A tryptophan on one helix of Pseudomonas ribosomal protein L7/L12 was the most distinctive residue of the site modelled here, which also took in a neighbouring helix, the loop after it and nearby strands. The binder was a nanobody (VHH). All structures were computed, and every effect on binding was judged from a structure prediction model's assessment of the interface, not measured.

Target sequence: MHSDNPNYASENNLYAVWLDSVGPDLIAVIAAVRELTGLPFGDAKALVESAPVAIATEISKDTADWAKARLEQARAQASVRPS

Starting nanobody: EVQLVESGGGLVQPGGSLRLSCAASGRTFDRFLMAWYRQAPGKGRELVAGIPFLGGANYADSVKGRFTISRDNAKNTLYLQMNSLRPEDTAVYYCAALTVSDGDEIEYLAEDVDYWGQGTLVTVSS

Modelled complex:
Amino acid sequence: MHSDNPNYASENNLYAVWLDSVGPDLIAVIAAVRELTGLPFGDAKALVESAPVAIATEISKDTADWAKARLEQARAQASVRPS
Amino acid sequence: EVQLVESGGGLVQPGGSLRLSCAASGRTFDRFLMAWYRQAPGKGRELVAGIPFLGGANYADSVKGRFTISRDNAKNTLYLQMNSLRPEDTAVYYCAALTVSDGDEIEYLAEDVDYWGQGTLVTVSS
Repeated sequence: MHSDNPNYASENNLYAVWLDSVGPDLIAVIAAVRELTGLPFGDAKALVESAPVAIATEISKDTADWAKARLEQARAQASVRPS
Repeated sequence: EVQLVESGGGLVQPGGSLRLSCAASGRTFDRFLMAWYRQAPGKGRELVAGIPFLGGANYADSVKGRFTISRDNAKNTLYLQMNSLRPEDTAVYYCAALTVSDGDEIEYLAEDVDYWGQGTLVTVSS
């Protein structure tokens, strides 16, 4: 079932954004993940430290691209993948 | 700098529906948790619903199952679909943008809001 959030539109929900590696600045990546997901600090830290990990799945390509760019601003390696 | 402009308020009978919209301008929409708050006369502003850029919505208990928050990140627009309206839903509804706090929990506290819209009045009355 698709959510009411338009970022999860049905026909375009074929993508995921992955954190492939954290890079040199763990705190910056945690902050980026918190901004993107709204997760509490501890949950965001645990997620980031699980890399390589999907940050979100079943999202539009445009949303995945924005999230990838934000993670790369934090000097992480990120990718957009088929979901 | 973010500017938020609400629309869609009005007078509706109990059991009716309204859809509120909030147009956000500025380049940092993707950096904010977005939320709707409401303020009844003589009361403080209280959270109605909040939504991050990615992930699920958060709702006040009093509106769960009746209201739906959504955001269209491509259009920089926040929505609140309000169904099964009751007289106690009468309030000025405010669009809000919040940055993620340094604390462990995201609480959507009104005092942590970075930007407020001007508000749109919703009146639910016979």

Residues are numbered sequentially along each chain, not by an antibody scheme. In the starting model, the binder's CDR1 reached target Trp66, CDR2 lay across target Leu36 and its surroundings, and CDR3 followed the target from Arg34 to Phe41. Each variant was made from the running best and compared with it.

## Variant 1: Leu54Ile, Val100Glu

In CDR2, binder Leu54 rested against target Leu36 and Ala56 and shared a backbone hydrogen bond with Leu36. In CDR3, Val100 lay against target Arg34 and Glu35. Changing them to isoleucine and glutamate was predicted to impair binding severely, and the nanobody could not be placed reliably. Isoleucine's branch near the backbone may have fitted poorly, or glutamate may have been repelled by Glu35. The starting design remained the running best.

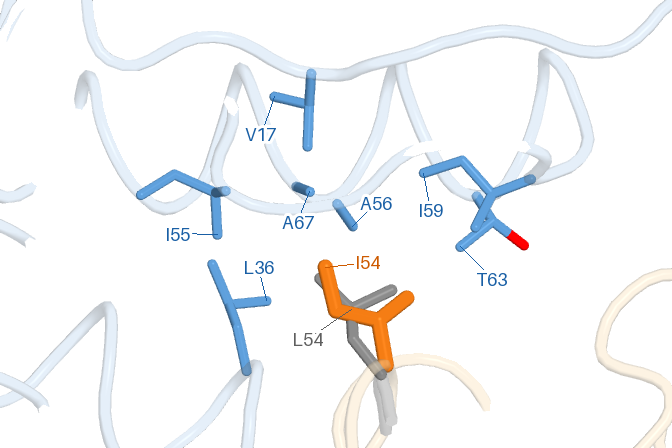
Leu54Ile, with the old side chain gray, the new one orange and target residues, including Leu36, Ala56 and Ile59, blue. Each close-up shows one of several predicted models, with close polar atoms joined by dashes; the text counts only contacts that most of the models share.

## Variant 2: Phe53Val, Glu105Ile

Valine replaced CDR2's Phe53, which touched target Leu36, Thr63 and Trp66, and isoleucine replaced CDR3's Glu105, which touched target Pro40. The modelled interaction got much weaker, with no dependable binding geometry. Valine probably could not cover the largely nonpolar patch that the ring had spanned, though the other mutation may have contributed. Neither was kept.

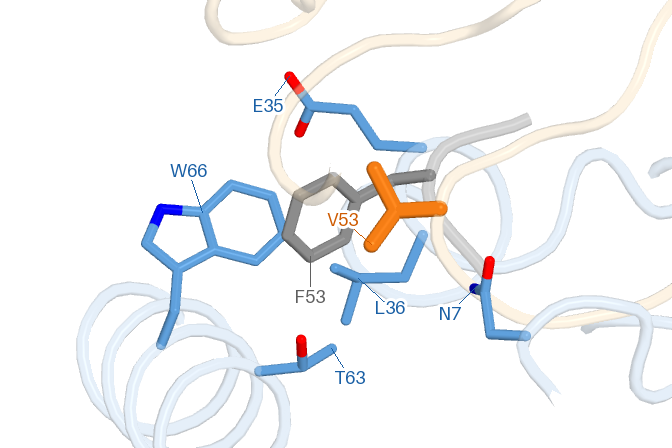
Phe53Val beside target Leu36, Thr63 and Trp66.

## Variant 3: Phe53Ser, Gly55Ala

Here the same Phe53 ring gave way to serine, while binder Gly55, whose backbone hydrogen-bonded to target Tyr8, became alanine. Predicted binding fell sharply, and the pair was dropped. No trustworthy complex emerged. A small polar serine would offer little to target Leu36 and Trp66, and alanine might restrict a loop shape that glycine allowed.

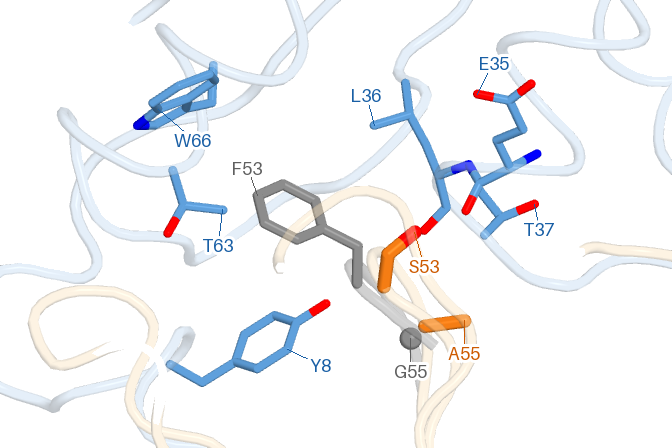
Phe53Ser and Gly55Ala laid onto the earlier design's pose, near target Tyr8, Leu36 and Trp66.

## Variant 4: Phe53Glu, Gly55Gln

The binder positions facing target Trp66 and Tyr8 now received glutamate and glutamine, respectively. These mutations were predicted to impair binding greatly and were discarded. The nanobody's placement was uncertain. Burying a charge against nonpolar side chains is generally costly, which could explain the loss, as could crowding where glycine had been.

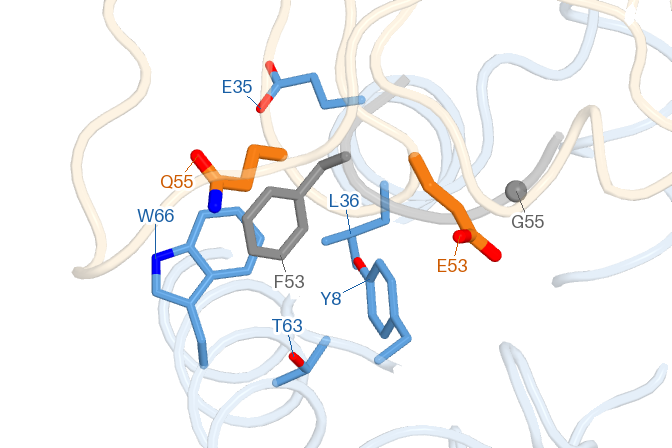
Phe53Glu and Gly55Gln with target Tyr8, Leu36, Thr63 and Trp66.

## Variant 5: Pro52Leu, Val100Glu

CDR2's Pro52, which sat against target Thr37 and Gly38, became leucine, and binder Val100, beside target Arg34 and Glu35, became glutamate. The modelled interaction got weaker, so the starting design stood. There was no reliable arrangement from which to read contacts. Charge repulsion at position 100 was again possible, and so was a loss of the rigidity that proline lends a loop.

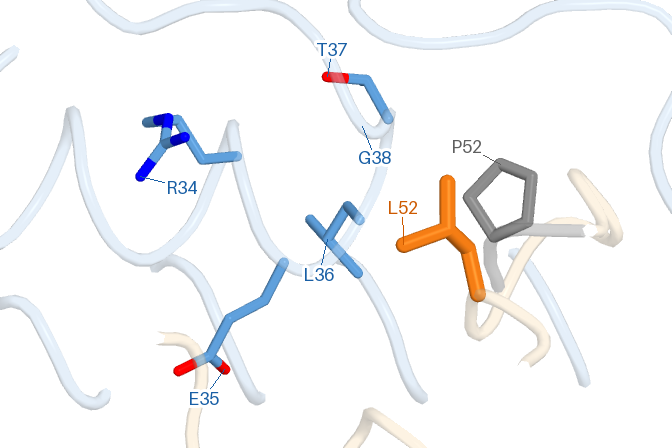
Pro52Leu near target Leu36, Thr37 and Gly38.

## Variant 6: Asp30Ser

In CDR1, Asp30 leaned on target Trp66 and was changed to serine. This single mutation was predicted to improve binding, and the variant became the running best. Ser30 only grazed target Glu35 and Trp66, so closer contact did not explain the gain. Removing a negative charge near Glu35 may have helped.

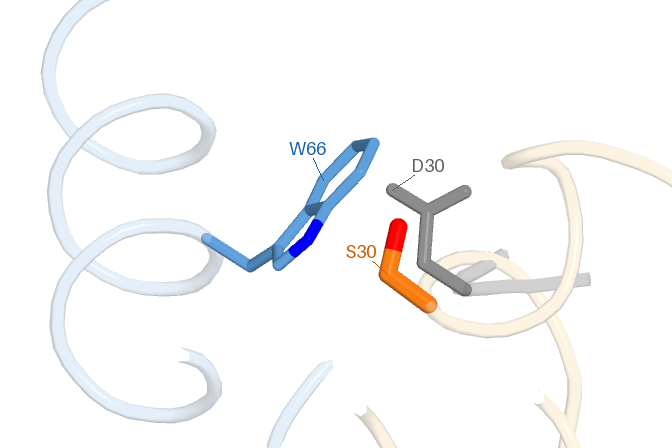
Asp30Ser next to target Trp66.

## Variant 7: Phe53Leu, Leu54Tyr

In the running best, binder Phe53 and Leu54 both made backbone hydrogen bonds to target Leu36 and rested against it, with Phe53 also reaching target Thr63 and Trp66 and Leu54 reaching Ala56. With leucine at 53 and tyrosine at 54, the modelled interaction got far weaker, and the variant was set aside. No convincing complex was found. The aromatic and aliphatic side chains apparently could not trade places, suggesting that shape mattered as well as hydrophobicity.

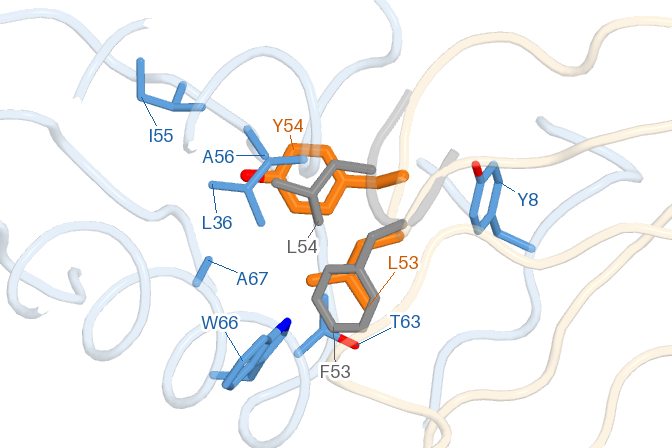
Phe53Leu and Leu54Tyr among target Leu36, Ala56, Thr63 and Trp66.

## Variant 8: Leu54Phe, Ile106Val

Phenylalanine replaced binder Leu54, next to target Leu36 and Ala56, and valine replaced CDR3's Ile106, which covered target Gly38. The prediction was a large loss of binding, and the running best was unchanged. The nanobody had no well-defined position. A rigid ring may have been too bulky for the space that leucine occupied, although this pair alone could not show that.

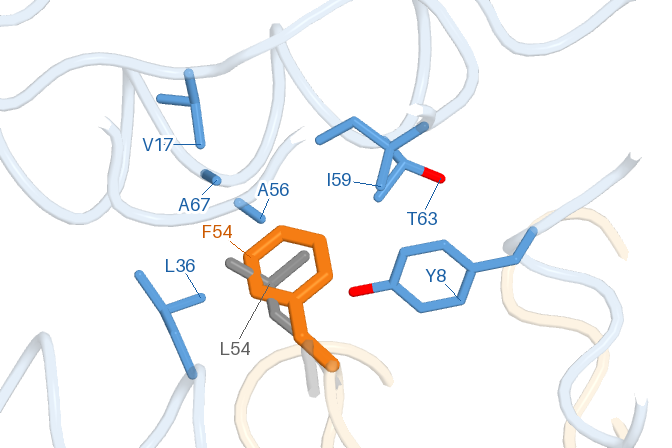
Leu54Phe with target Val17, Leu36, Ala56 and Ile59.

## Variant 9: Ile106Val

Binder Ile106, over target Gly38, was next shortened to valine on its own. Predicted binding was essentially unchanged, and the mutation was not carried forward. Val106 still met Gly38, although binder Glu105 lost its contact with target Pro40. This tolerance pointed to Leu54Phe as the likely cause of the loss in variant 8.

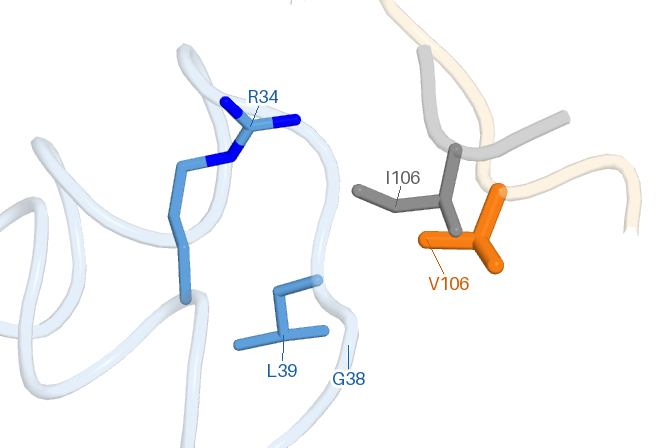
Ile106Val beside target Arg34, Gly38 and Leu39.

## Variant 10: Val100Phe, Ser101Phe

In CDR3, Val100 touched target Arg34 and Glu35, and Ser101 formed a backbone hydrogen bond to Arg34. Turning both into phenylalanine was predicted to impair binding severely, and neither was retained. The nanobody shifted: Phe100 lay on target Arg34 and Gly38, while Phe101 merely brushed Arg34. Binder Leu54 gained contact with target Thr37, but backbone hydrogen bonds from binder Phe53 to target Leu36 and from binder Asp104 to target Phe41 disappeared. The added bulk probably pushed the backbones out of alignment.

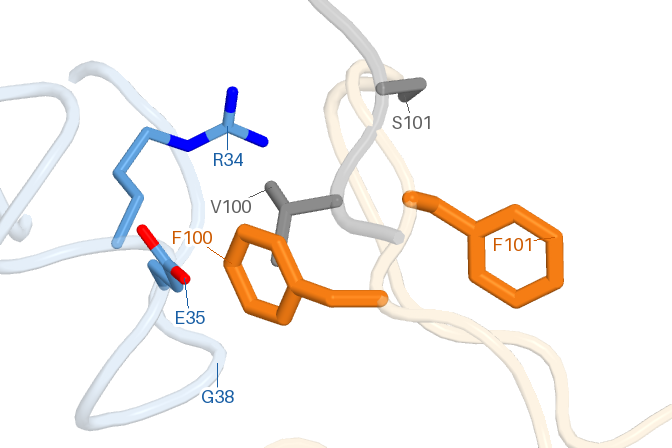
Val100Phe and Ser101Phe with target Arg34, Glu35 and Gly38.

## Variant 11: Arg31Gly, Phe32Arg

CDR1's Arg31, in faint contact with target Glu35 and Gln73, became glycine, and its neighbour Phe32, with no lasting target contact, became arginine. The modelled interaction got stronger, and both mutations joined Asp30Ser in the running best. Gly31 lightly touched target Glu35 and Trp66, Arg32 made no consistent contact, and binder Leu54 now reached target Thr37. Removing a long side chain may have let CDR2 settle better, but this variant did not separate the two mutations.

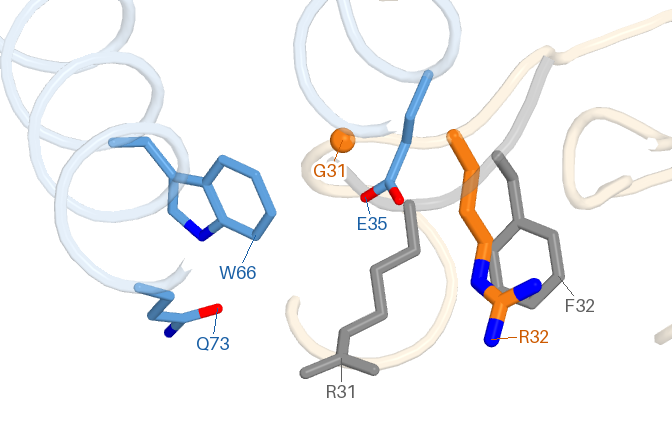
Arg31Gly and Phe32Arg with target Glu35, Trp66 and Gln73.

## Variant 12: Pro52Tyr, Leu54Ile

Tyrosine replaced binder Pro52, which touched target Thr37, and isoleucine replaced Leu54, by now nestled among target Leu36, Thr37, Ala56 and Ile59. Binding was predicted to suffer, so the pair was dropped. Tyr52 met Thr37 and Gly38, while Ile54 kept its hydrogen bond to Leu36 but lost Thr37 and Ile59. CDR3 loosened too: Val100 and Ser101 lost their interactions with target Arg34, and Asp104 its hydrogen bond to target Phe41. A poorer fit in CDR2 seemed to spread across the interface.

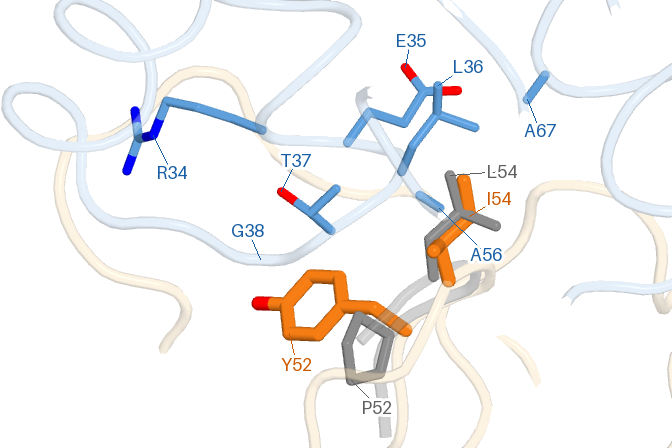
Pro52Tyr and Leu54Ile near target Leu36, Thr37, Gly38 and Ala56.

## Variant 13: Gly31Ala, Ile106Val

Binder Gly31, which skimmed target Glu35 and Trp66, became alanine, and Ile106, on target Gly38, became valine. The modelled interaction weakened, leaving the running best as it was. Ala31 made only glancing contact with target Glu35, Leu36, Trp66 and Arg70, and Val106 stayed on Gly38. Since Ile106Val had been neutral in an earlier background, the extra methyl at position 31 was the likelier cause.

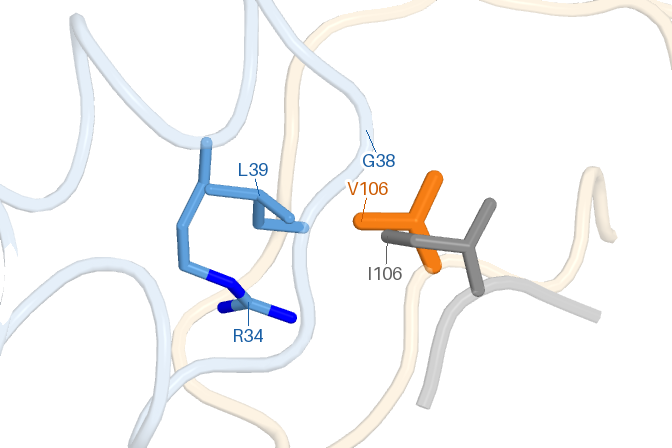
Ile106Val with target Arg34, Gly38 and Leu39.

## Variant 14: Gly31Arg

This mutation restored the original arginine at binder position 31, where glycine lay lightly against target Glu35 and Trp66. It was predicted to impair binding greatly, and glycine stayed. Arg31 pressed against target Glu35, Leu36, Trp66 and Arg70 and formed a salt bridge with Glu35, but it also brought its positive charge close to Arg70. Binder Glu105 lost contact with target Pro40. Crowding and repulsion probably outweighed the salt bridge, a reminder that more contact need not mean a better interface.

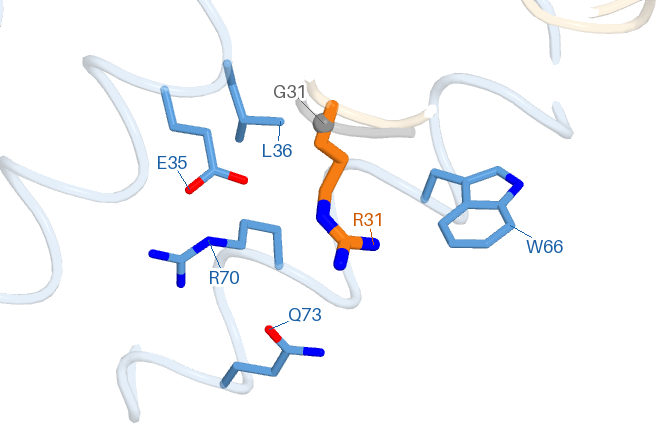
Gly31Arg among target Glu35, Leu36, Trp66 and Arg70.

## Variant 15: Ser30Gly, Gly31Asp

Binder Ser30, now resting on target Trp66, became glycine, and Gly31, near target Glu35 and Trp66, became aspartate. A weaker modelled interaction resulted, and neither mutation was kept. The nanobody moved, and Gly30 scarcely reached Trp66. Asp31 contacted target Glu35, Trp66 and Arg70, forming a salt bridge with Arg70 while sitting near the like charge of Glu35. This mirrored arginine's situation, suggesting that either charge met an unfavorable neighbour here, although losing Ser30 may also have mattered.

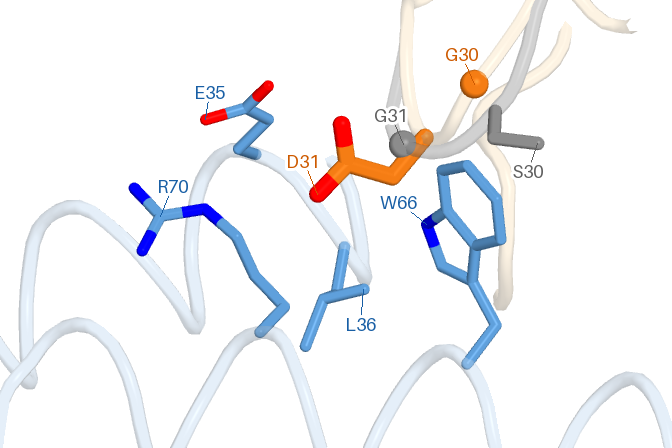
Ser30Gly and Gly31Asp with target Glu35, Leu36, Trp66 and Arg70.

## Variant 16: Gly56Ser, Glu107Leu

Neither Gly56 in CDR2 nor Glu107 in CDR3 touched the target consistently. Replacing them with serine and leucine was predicted to improve binding, and both entered the running best. The new residues made no stable target contact either, so contacts did not explain the gain. Altered loop shape or reduced negative charge were possibilities.

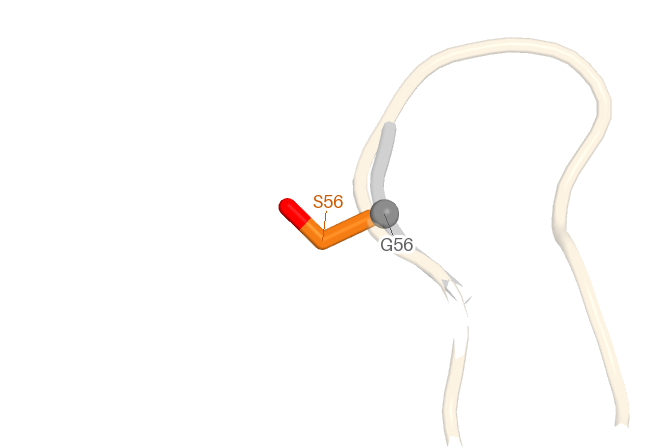
Gly56Ser, with no target residue close enough to be drawn.

## Variant 17: Asn58Lys

CDR2's Asn58, which had no persistent target contact, became lysine. The modelled interaction stayed about as strong, and asparagine was retained. Lys58 likewise found no steady partner, which probably explained the indifference.

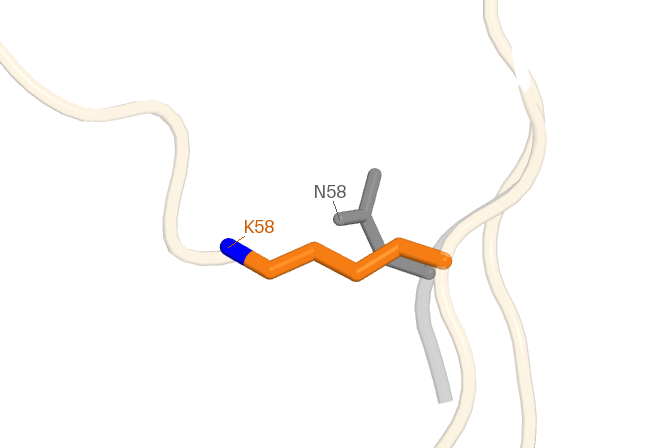
Asn58Lys, with no target residue near enough to show.

## The final design

The best design overall was variant 16, carrying Asp30Ser, Arg31Gly, Phe32Arg, Gly56Ser and Glu107Leu. It was predicted to bind far better than the starting nanobody, with moderate confidence in the modelled interface.

Final sequence: EVQLVESGGGLVQPGGSLRLSCAASGRTFSGRLMAWYRQAPGKGRELVAGIPFLGSANYADSVKGRFTISRDNAKNTLYLQMNSLRPEDTAVYYCAALTVSDGDEILYLAEDVDYWGQGTLVTVSS

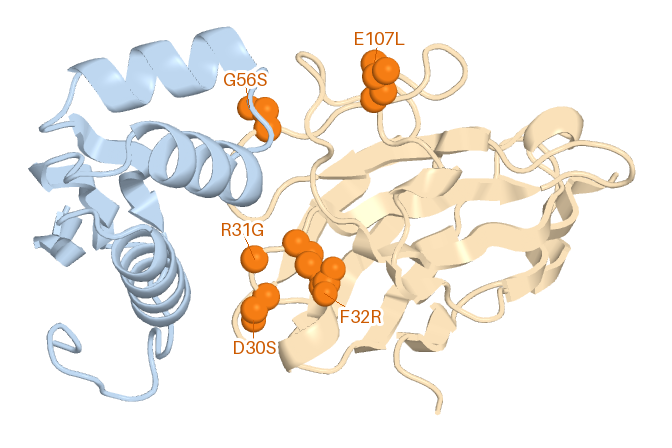
The whole final complex, with the target pale blue, the binder pale orange and side chains that differ from the start as orange spheres.

## What the predictions favored

The predictions favored a hydrophobic pair in CDR2: binder Phe53 against target Leu36, Thr63 and Trp66, and binder Leu54 among target Leu36, Thr37, Ala56 and Ile59. Every variant that altered either, or the flanking Pro52 or Gly55, fared worse, though each carried two mutations.

Hydrogen bonds involving the backbone tied binder Leu54 to target Leu36, binder Ser101 and Gly103 to target Arg34, and binder Asp104 to target Phe41. The binder's framework Asn73 also hydrogen-bonded to target Thr63. In CDR3, compact Val100 and Ser101 were preferred to a pair of aromatic rings, both variants with glutamate at 100 did poorly, and position 106 accepted isoleucine or valine.

In CDR1, the models preferred small, uncharged residues: serine at 30 beside target Trp66, and glycine at 31. Overall, they favored preserving the hydrophobic core and backbone pairing, making changes around the rim, and avoiding bulk or charge between target Glu35 and Arg70.